# Fitting a minibinder to a DUF4387 protein

How does a small protein grip a surface where greasy side chains sit right beside charged ones? That is the problem at this site on a bacterial DUF4387 domain-containing protein. Covering the nonpolar groups is favorable, but any charge or backbone group that loses its water along the way needs a new partner.

The target sequence is: MNLSDVFDPSRGDTLYDLAEVMRSKNAGPLYLTFDMIFPDAAAYRRVLDSRVLTPELVSALYHVEQSDVSIVAFDAANAIKITIPRTGPTSGAPGDRDVYGAQQHEPLIGIRIPPAASSR

The starting design, a minibinder of 66 residues, is: HLSRAEQLRIAREFSRFLLDNDLAPSPEMRRINEALNDFSRGDEAGFDEFARLVDDFDFEAFLAAQ

This is the structural model for those sequences.
Amino acid sequence: MNLSDVFDPSRGDTLYDLAEVMRSKNAGPLYLTFDMIFPDAAAYRRVLDSRVLTPELVSALYHVEQSDVSIVAFDAANAIKITIPRTGPTSGAPGDRDVYGAQQHEPLIGIRIPPAASSR
Amino acid sequence: HLSRAEQLRIAREFSRFLLDNDLAPSPEMRRINEALNDFSRGDEAGFDEFARLVDDFDFEAFLAAQ
């Protein structure tokens, strides 16, 4: 997978633009979770049906094993939860992360989602 | 006896509760969510399964473990 392609502005809107809520939190001592809550079913289905959010992509962004990535759909809540193992403060996206205000979901916010379309 | 509109509202509210309080390694919460997804996708038996799973789930113990 070519990571630069998933951030290409020509591919569509970002997850940040489409989500009503993006948040991260600890799930017990061993895990981090990332919630994306969408404002309506259309935004939710666009993201889910694009199949851009995969264990392959998440494992590459957070430097974890693909088999350790959980992606769970909450259809009635128009939400997606991603869960990965906690690693050290140096886990996740490279370089410029703000450790003090850390939004552990920052590597996800710029992922581009193609438009929902009958042909796409 | 619940109407379909009441079932849909409960499913939405409980799905949000699961999301807000979900512990990723909880197999019971995953099974409950799967039943709600089945219901959301049009499988009416999903709501009955959800109700059965919730009746067996110890919410007090779950919340105390948060």

The binder meets the target with two helices and the loop between them. Each mutant is made from the best design so far, called the working design, and compared with it. All structures and outcomes here are computed predictions, not measurements.

## 1. N37E

True or false: N37E is predicted to favor binding relative to the starting design. False; it strongly disfavors it.

In the binder's second helix, N37 rests against target D75 and hydrogen-bonds to the backbone of target A73 and D75. With glutamate there, no reliable binding pose emerges. Glutamate is longer, lacks the amide's hydrogen-bond donor and would bring a negative charge up to an aspartate, any of which could explain the loss.

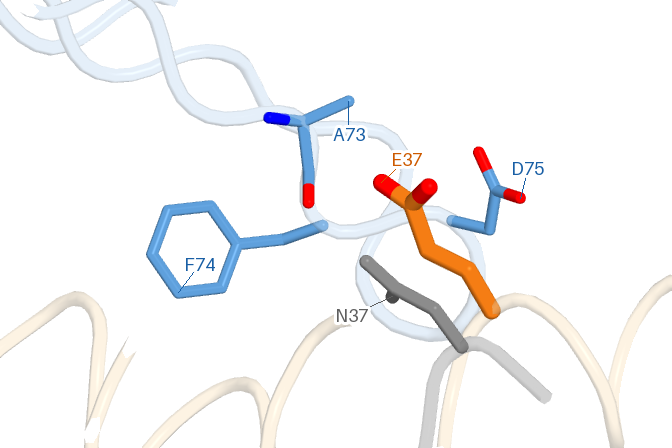
N37E beside target A73, F74 and D75, with the old side chain in gray, the new one in orange and the target residues in blue. Each close-up shows one of several predicted models, with close polar atoms joined by dashes; a bond that most other predictions lack is treated as absent in the text.

## 2. L23G

Does L23G compromise predicted binding? No, it is an improvement.

The binder's loop residue L23 has no consistent partner, while glycine in its place grazes target A27, T33, K81 and T83. Elsewhere, binder R41 comes near target R45, a pairing of like charges that is unlikely to help. Removing the side chain may let the loop settle closer to the target's strands. L23G joins the working design.

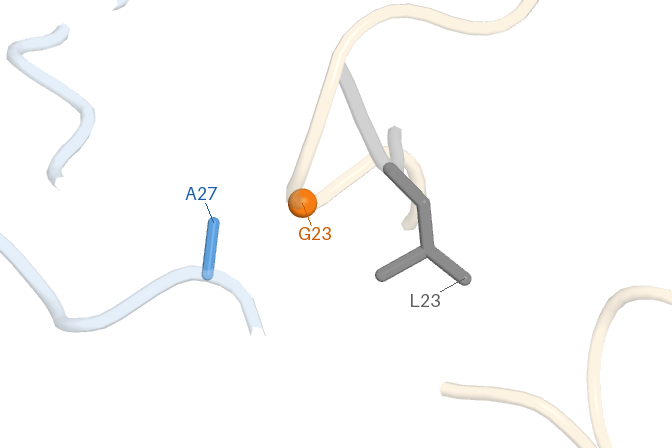
L23G, shown with target A27.

## 3. L19D/R30I

Does L19D/R30I weaken the modelled interaction? Yes, severely.

L19, in the binder's first helix, nestles among target D35, I37, F74, A79 and K81, and binder R30 hydrogen-bonds to target S70. The mutant cannot be placed on the target with confidence. Burying an aspartate among nonpolar groups and next to target D35 looks costly, but isoleucine also gives up the hydrogen-bonding side chain at position 30, so the blame cannot be divided.

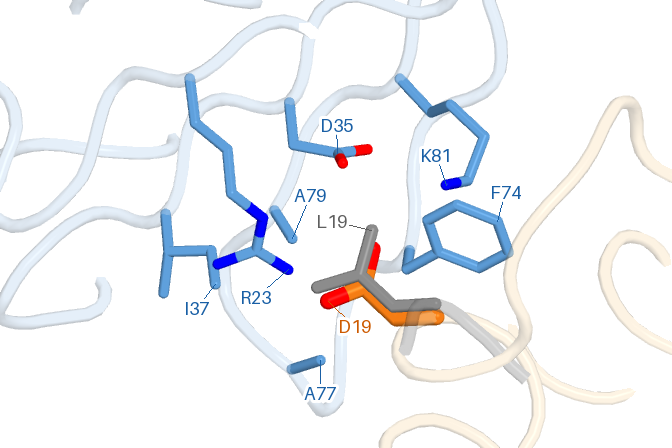
L19D among target R23, D35, I37, F74, A77, A79 and K81.

## 4. S15L

Could S15L boost affinity for the target? No, it is predicted to reduce it sharply.

Binder S15 lies against target A76, and the leucine version finds no convincing way to dock. A serine touching an alanine implies a close approach, so there is probably too little room for leucine.

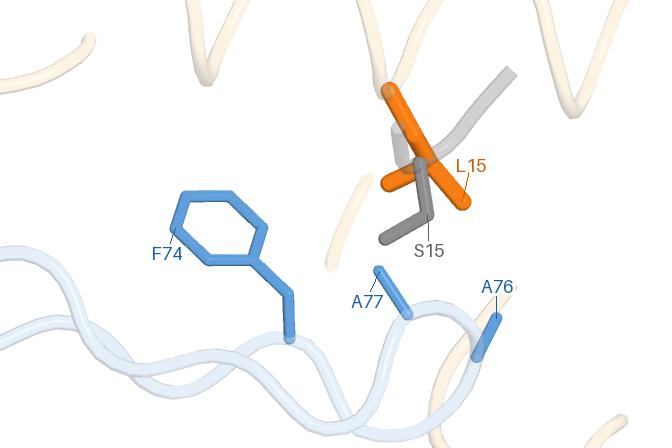
S15L next to target F74, A76 and A77.

## 5. D20W/G23T

True or false: D20W/G23T is expected to bind better than the working design. False; it is expected to bind worse.

Binder D20 forms a salt bridge with target R23. Tryptophan leans on that arginine and keeps a backbone hydrogen bond to target K25, but cannot pair with the charge. Threonine at binder position 23 brushes only target A27, and binder L19 loses contact with target D35. The missing salt bridge, a bulkier loop or both could be responsible.

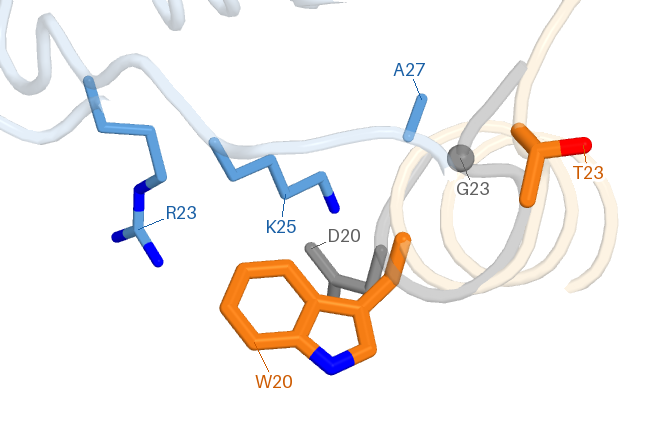
D20W/G23T with target R23, K25 and A27.

## 6. L18I/D22N

Does L18I/D22N compromise binding? No, the prediction roughly matches that for the working design.

Isoleucine at binder position 18 sits against target F74, as leucine does. Binder D22 has no lasting contact, whereas N22 makes a backbone hydrogen bond to target K81. The changes may each be neutral or may cancel out, and neither is kept.

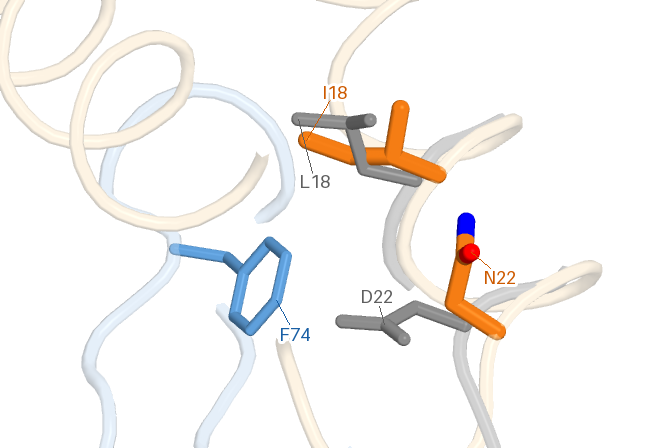
L18I/D22N, shown with target F74.

## 7. S15A/D22P

Does S15A/D22P weaken the interaction? No, the computed interaction tightens.

Alanine preserves the contact between binder position 15 and target A76, consistent with a narrow space that admits small residues. In the loop, the new proline rests on target A27, where aspartate has no steady partner. Binder A24 also gains a backbone hydrogen bond to target T83, and binder P25 now meets target V72. Proline may hold the loop in a useful shape, though the gain belongs to the pair. Both changes are carried forward.

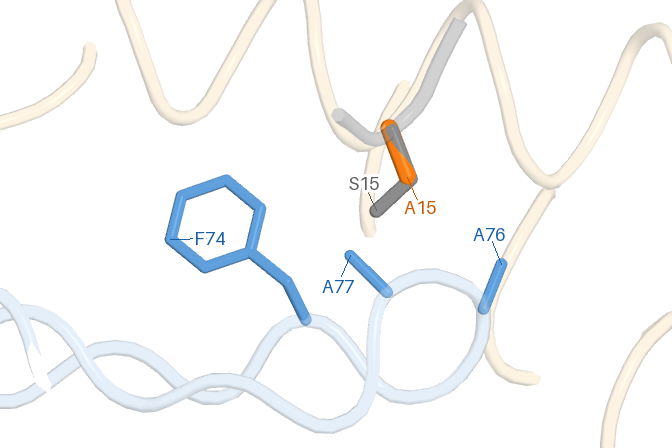
S15A facing target F74, A76 and A77.

## 8. N37K

Could N37K strengthen the binder's hold? No, predicted binding falls steeply.

A lysine near target D75 sounds attractive, and binder K37 does touch both that residue and target A73. However, the asparagine's hydrogen bonds to the target backbone vanish, and binder S40 comes away from target D75. Since both charges fare badly here, the position probably depends on the reach and geometry of a short amide.

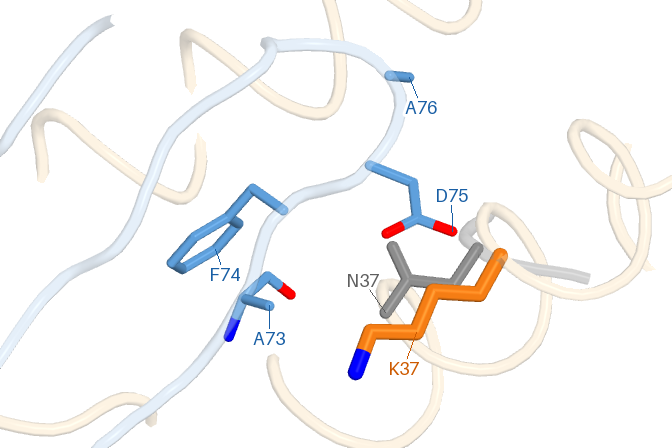
N37K alongside target A73, F74, D75 and A76.

## 9. A11L/L19W

True or false: A11L/L19W would improve predicted binding. False; it makes it far worse.

Binder A11 only skims target A76, while L19 is already closely surrounded. Enlarging both leaves no trustworthy pose. Tryptophan may overfill the space around position 19, or leucine may crowd target A76, and this mutant cannot tell us which.

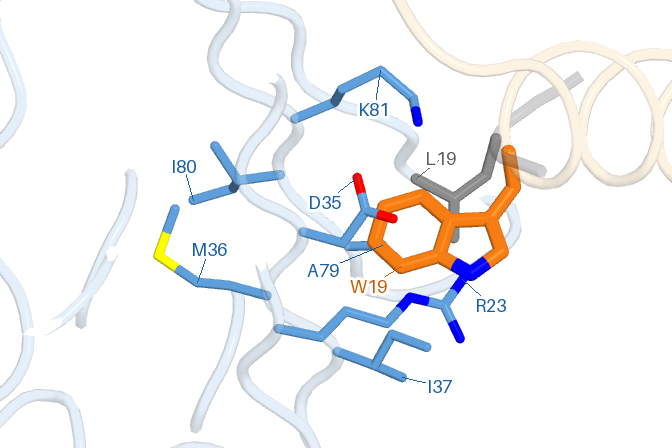
L19W among target R23, D35, M36, I37, A79, I80 and K81.

## 10. P25L

Does P25L compromise binding relative to the working design? Yes, predicted binding suffers.

Leucine keeps the binder proline's contact with target V72 and even reaches target F74. The cost appears nearby: binder L18 loses its contact with that phenylalanine, and binder N21 and A24 lose their backbone hydrogen bonds to target K81 and T83, respectively. The proline ring likely matters for shaping the loop, which extra nonpolar contact does not make up for.

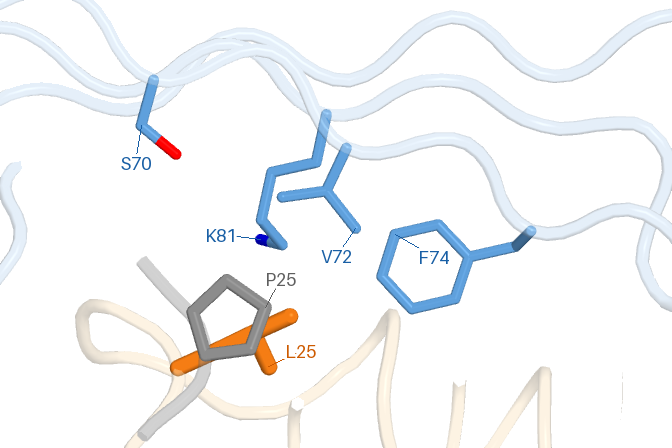
P25L with target S70, V72, F74 and K81.

## 11. R16K/N37V

Does R16K/N37V loosen the modelled complex? Yes, by a wide margin.

Binder R16 makes only glancing contact with target I37 and A77, and lysine retains its charge. Valine at binder position 37, however, has no side-chain group that can hydrogen-bond to the target backbone. No dependable pose is found. The earlier single changes at 37 make N37V the likelier culprit, although R16K is not tested alone.

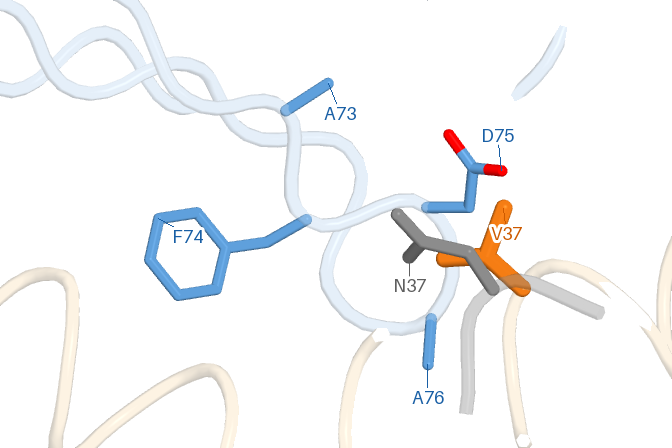
N37V, laid onto the working design's pose, with target A73, F74, D75 and A76.

## 12. N21Q/S40V

Could N21Q/S40V boost affinity? Yes, it is predicted to.

Binder S40 touches target D75 and hydrogen-bonds to the backbone of target A76. Valine gives up that bond but fits against both residues, and its methyl groups plausibly suit the alanine. In the binder loop, Q21 keeps the backbone hydrogen bond to target K81, and G23 gains one to the same lysine. The benefit could come from either region, and both changes enter the working design.

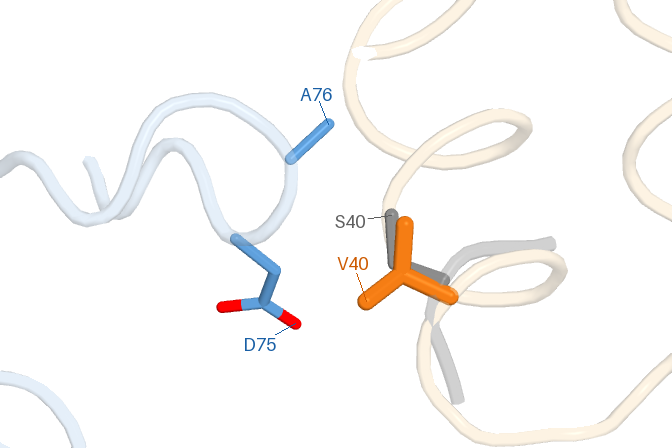
S40V beside target D75 and A76.

## 13. R41P

True or false: R41P is expected to favor binding. False; expected binding is much weaker.

Binder R41 lies near the like charge of target R45 but also forms a salt bridge with target D75. Proline makes no sustained contact, so the attraction goes along with the repulsion. Lacking a backbone NH, it may also distort the second helix.

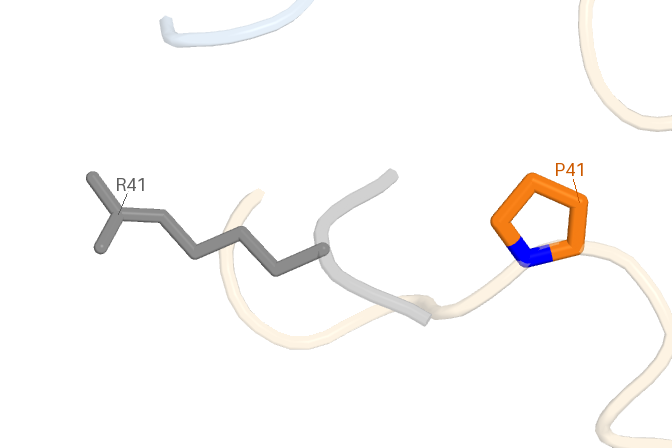
R41P, with the old binder laid onto the new pose and no target residue near enough to draw.

## 14. R12Q/N37K

Does R12Q/N37K compromise computed binding? Yes, it falls behind the working design.

Binder position 12 grazes target A76 with either side chain. Binder K37 touches target D75 but again makes none of the asparagine's hydrogen bonds, and binder L19 slips off target D35. The drop is smaller than for N37K alone, but the working design has changed since then, so R12Q cannot be credited with softening it.

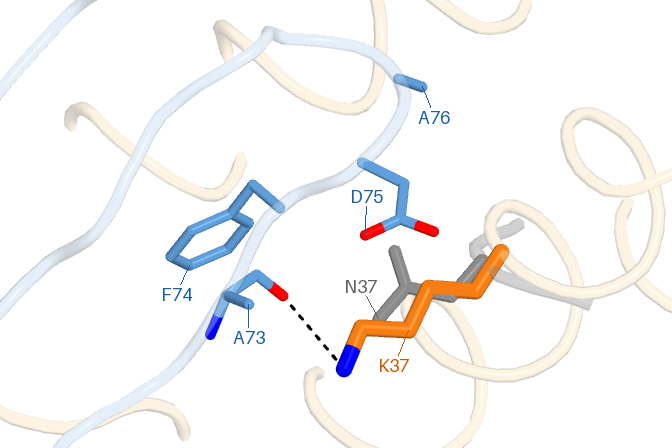
N37K in the double mutant, with target A73, F74, D75 and A76.

## 15. L18V/Q21S

Does L18V/Q21S weaken the interaction? Yes, it is predicted to be weaker.

Binder V18 still meets target F74, and binder S21 retains the backbone hydrogen bond to target K81. Binder A15 even gains a contact with target F74. Both new side chains are shorter and might fit less snugly, but the contacts do not explain this result.

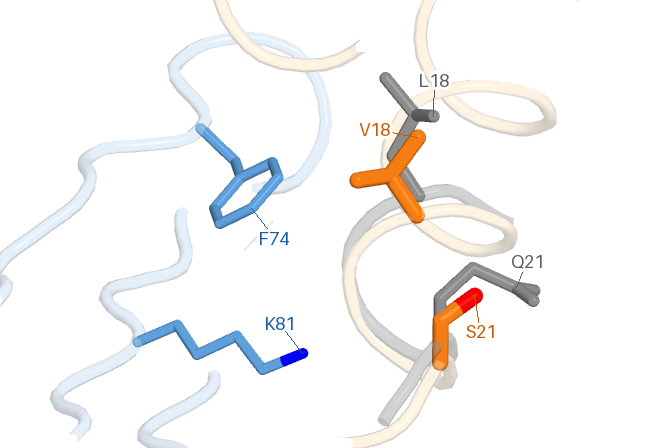
L18V/Q21S with target F74 and K81.

## 16. G23T/R41W

Could G23T/R41W give a firmer grip? No, modelled binding drops greatly.

Tryptophan at binder position 41 lies against target R45 and D75 and hydrogen-bonds to the aspartate, but the salt bridge is gone. In the loop, T23 only brushes target A27 and K81, losing glycine's backbone hydrogen bond to the lysine, while binder A24 loses its bond to target T83. Both changes remove plausible supports, so either or both may account for the drop.

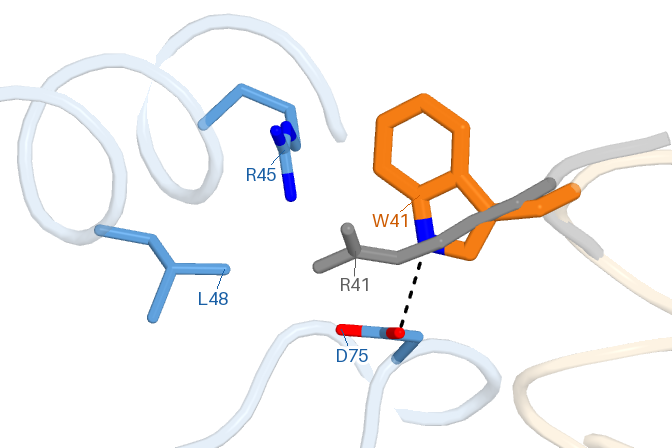
R41W near target R45, L48 and D75.

## What this target wants

The best design is mutant 12, which carries S15A/N21Q/D22P/L23G/S40V. It is predicted to bind far better than the starting design, with a confidently modelled interface.

Its sequence is: HLSRAEQLRIAREFARFLLDQPGAPSPEMRRINEALNDFVRGDEAGFDEFARLVDDFDFEAFLAAQ

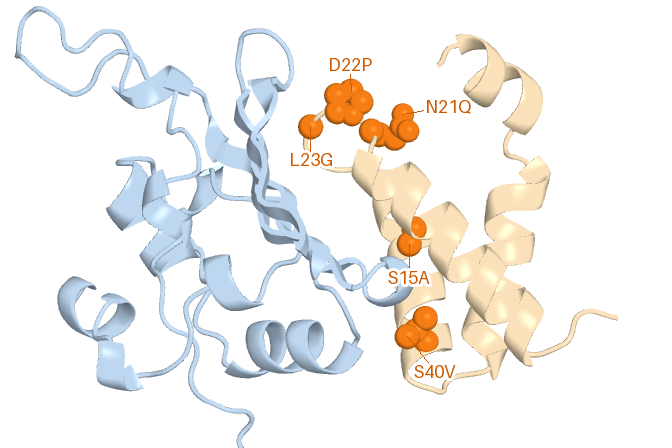
The final complex, with the target in pale blue, the binder in pale orange and the side chains that differ from the start as orange spheres.

On the binder's first helix, the predictions favor nonpolar side chains of carefully matched size. A small residue at 15 fits against target A76 and A77, leucine (or perhaps isoleucine) at 18 covers target F74, and leucine at 19 fills the patch around target I37, F74 and A79. Beside them, aspartate at 20 pairs with target R23.

In the binder's loop, they favor glycine at 23 between prolines at 22 and 25. This arrangement appears to position the loop for backbone hydrogen bonds from Q21, G23 and A24 to target K81 and T83.

On the second helix, they favor asparagine at 37, bonded to the backbone of target A73 and D75, and every mutant that replaces it does worse. Valine at 40 sits against target D75 and A76, and arginine at 41 supplies a salt bridge to that aspartate. Binder R30 and N33 add hydrogen bonds to target S70 and A73, though their separate worth is untested.

The clearest things to avoid are bulk at binder position 15, either charge at 37, leucine in place of proline at 25, and proline at 41. Paired changes also cast doubt on a charged or oversized residue at 19, threonine at 23, and trading either salt bridge for a tryptophan. Overall, the predictions favor a close fit, with modest nonpolar side chains, partners for the target's charges and hydrogen bonds along its strands.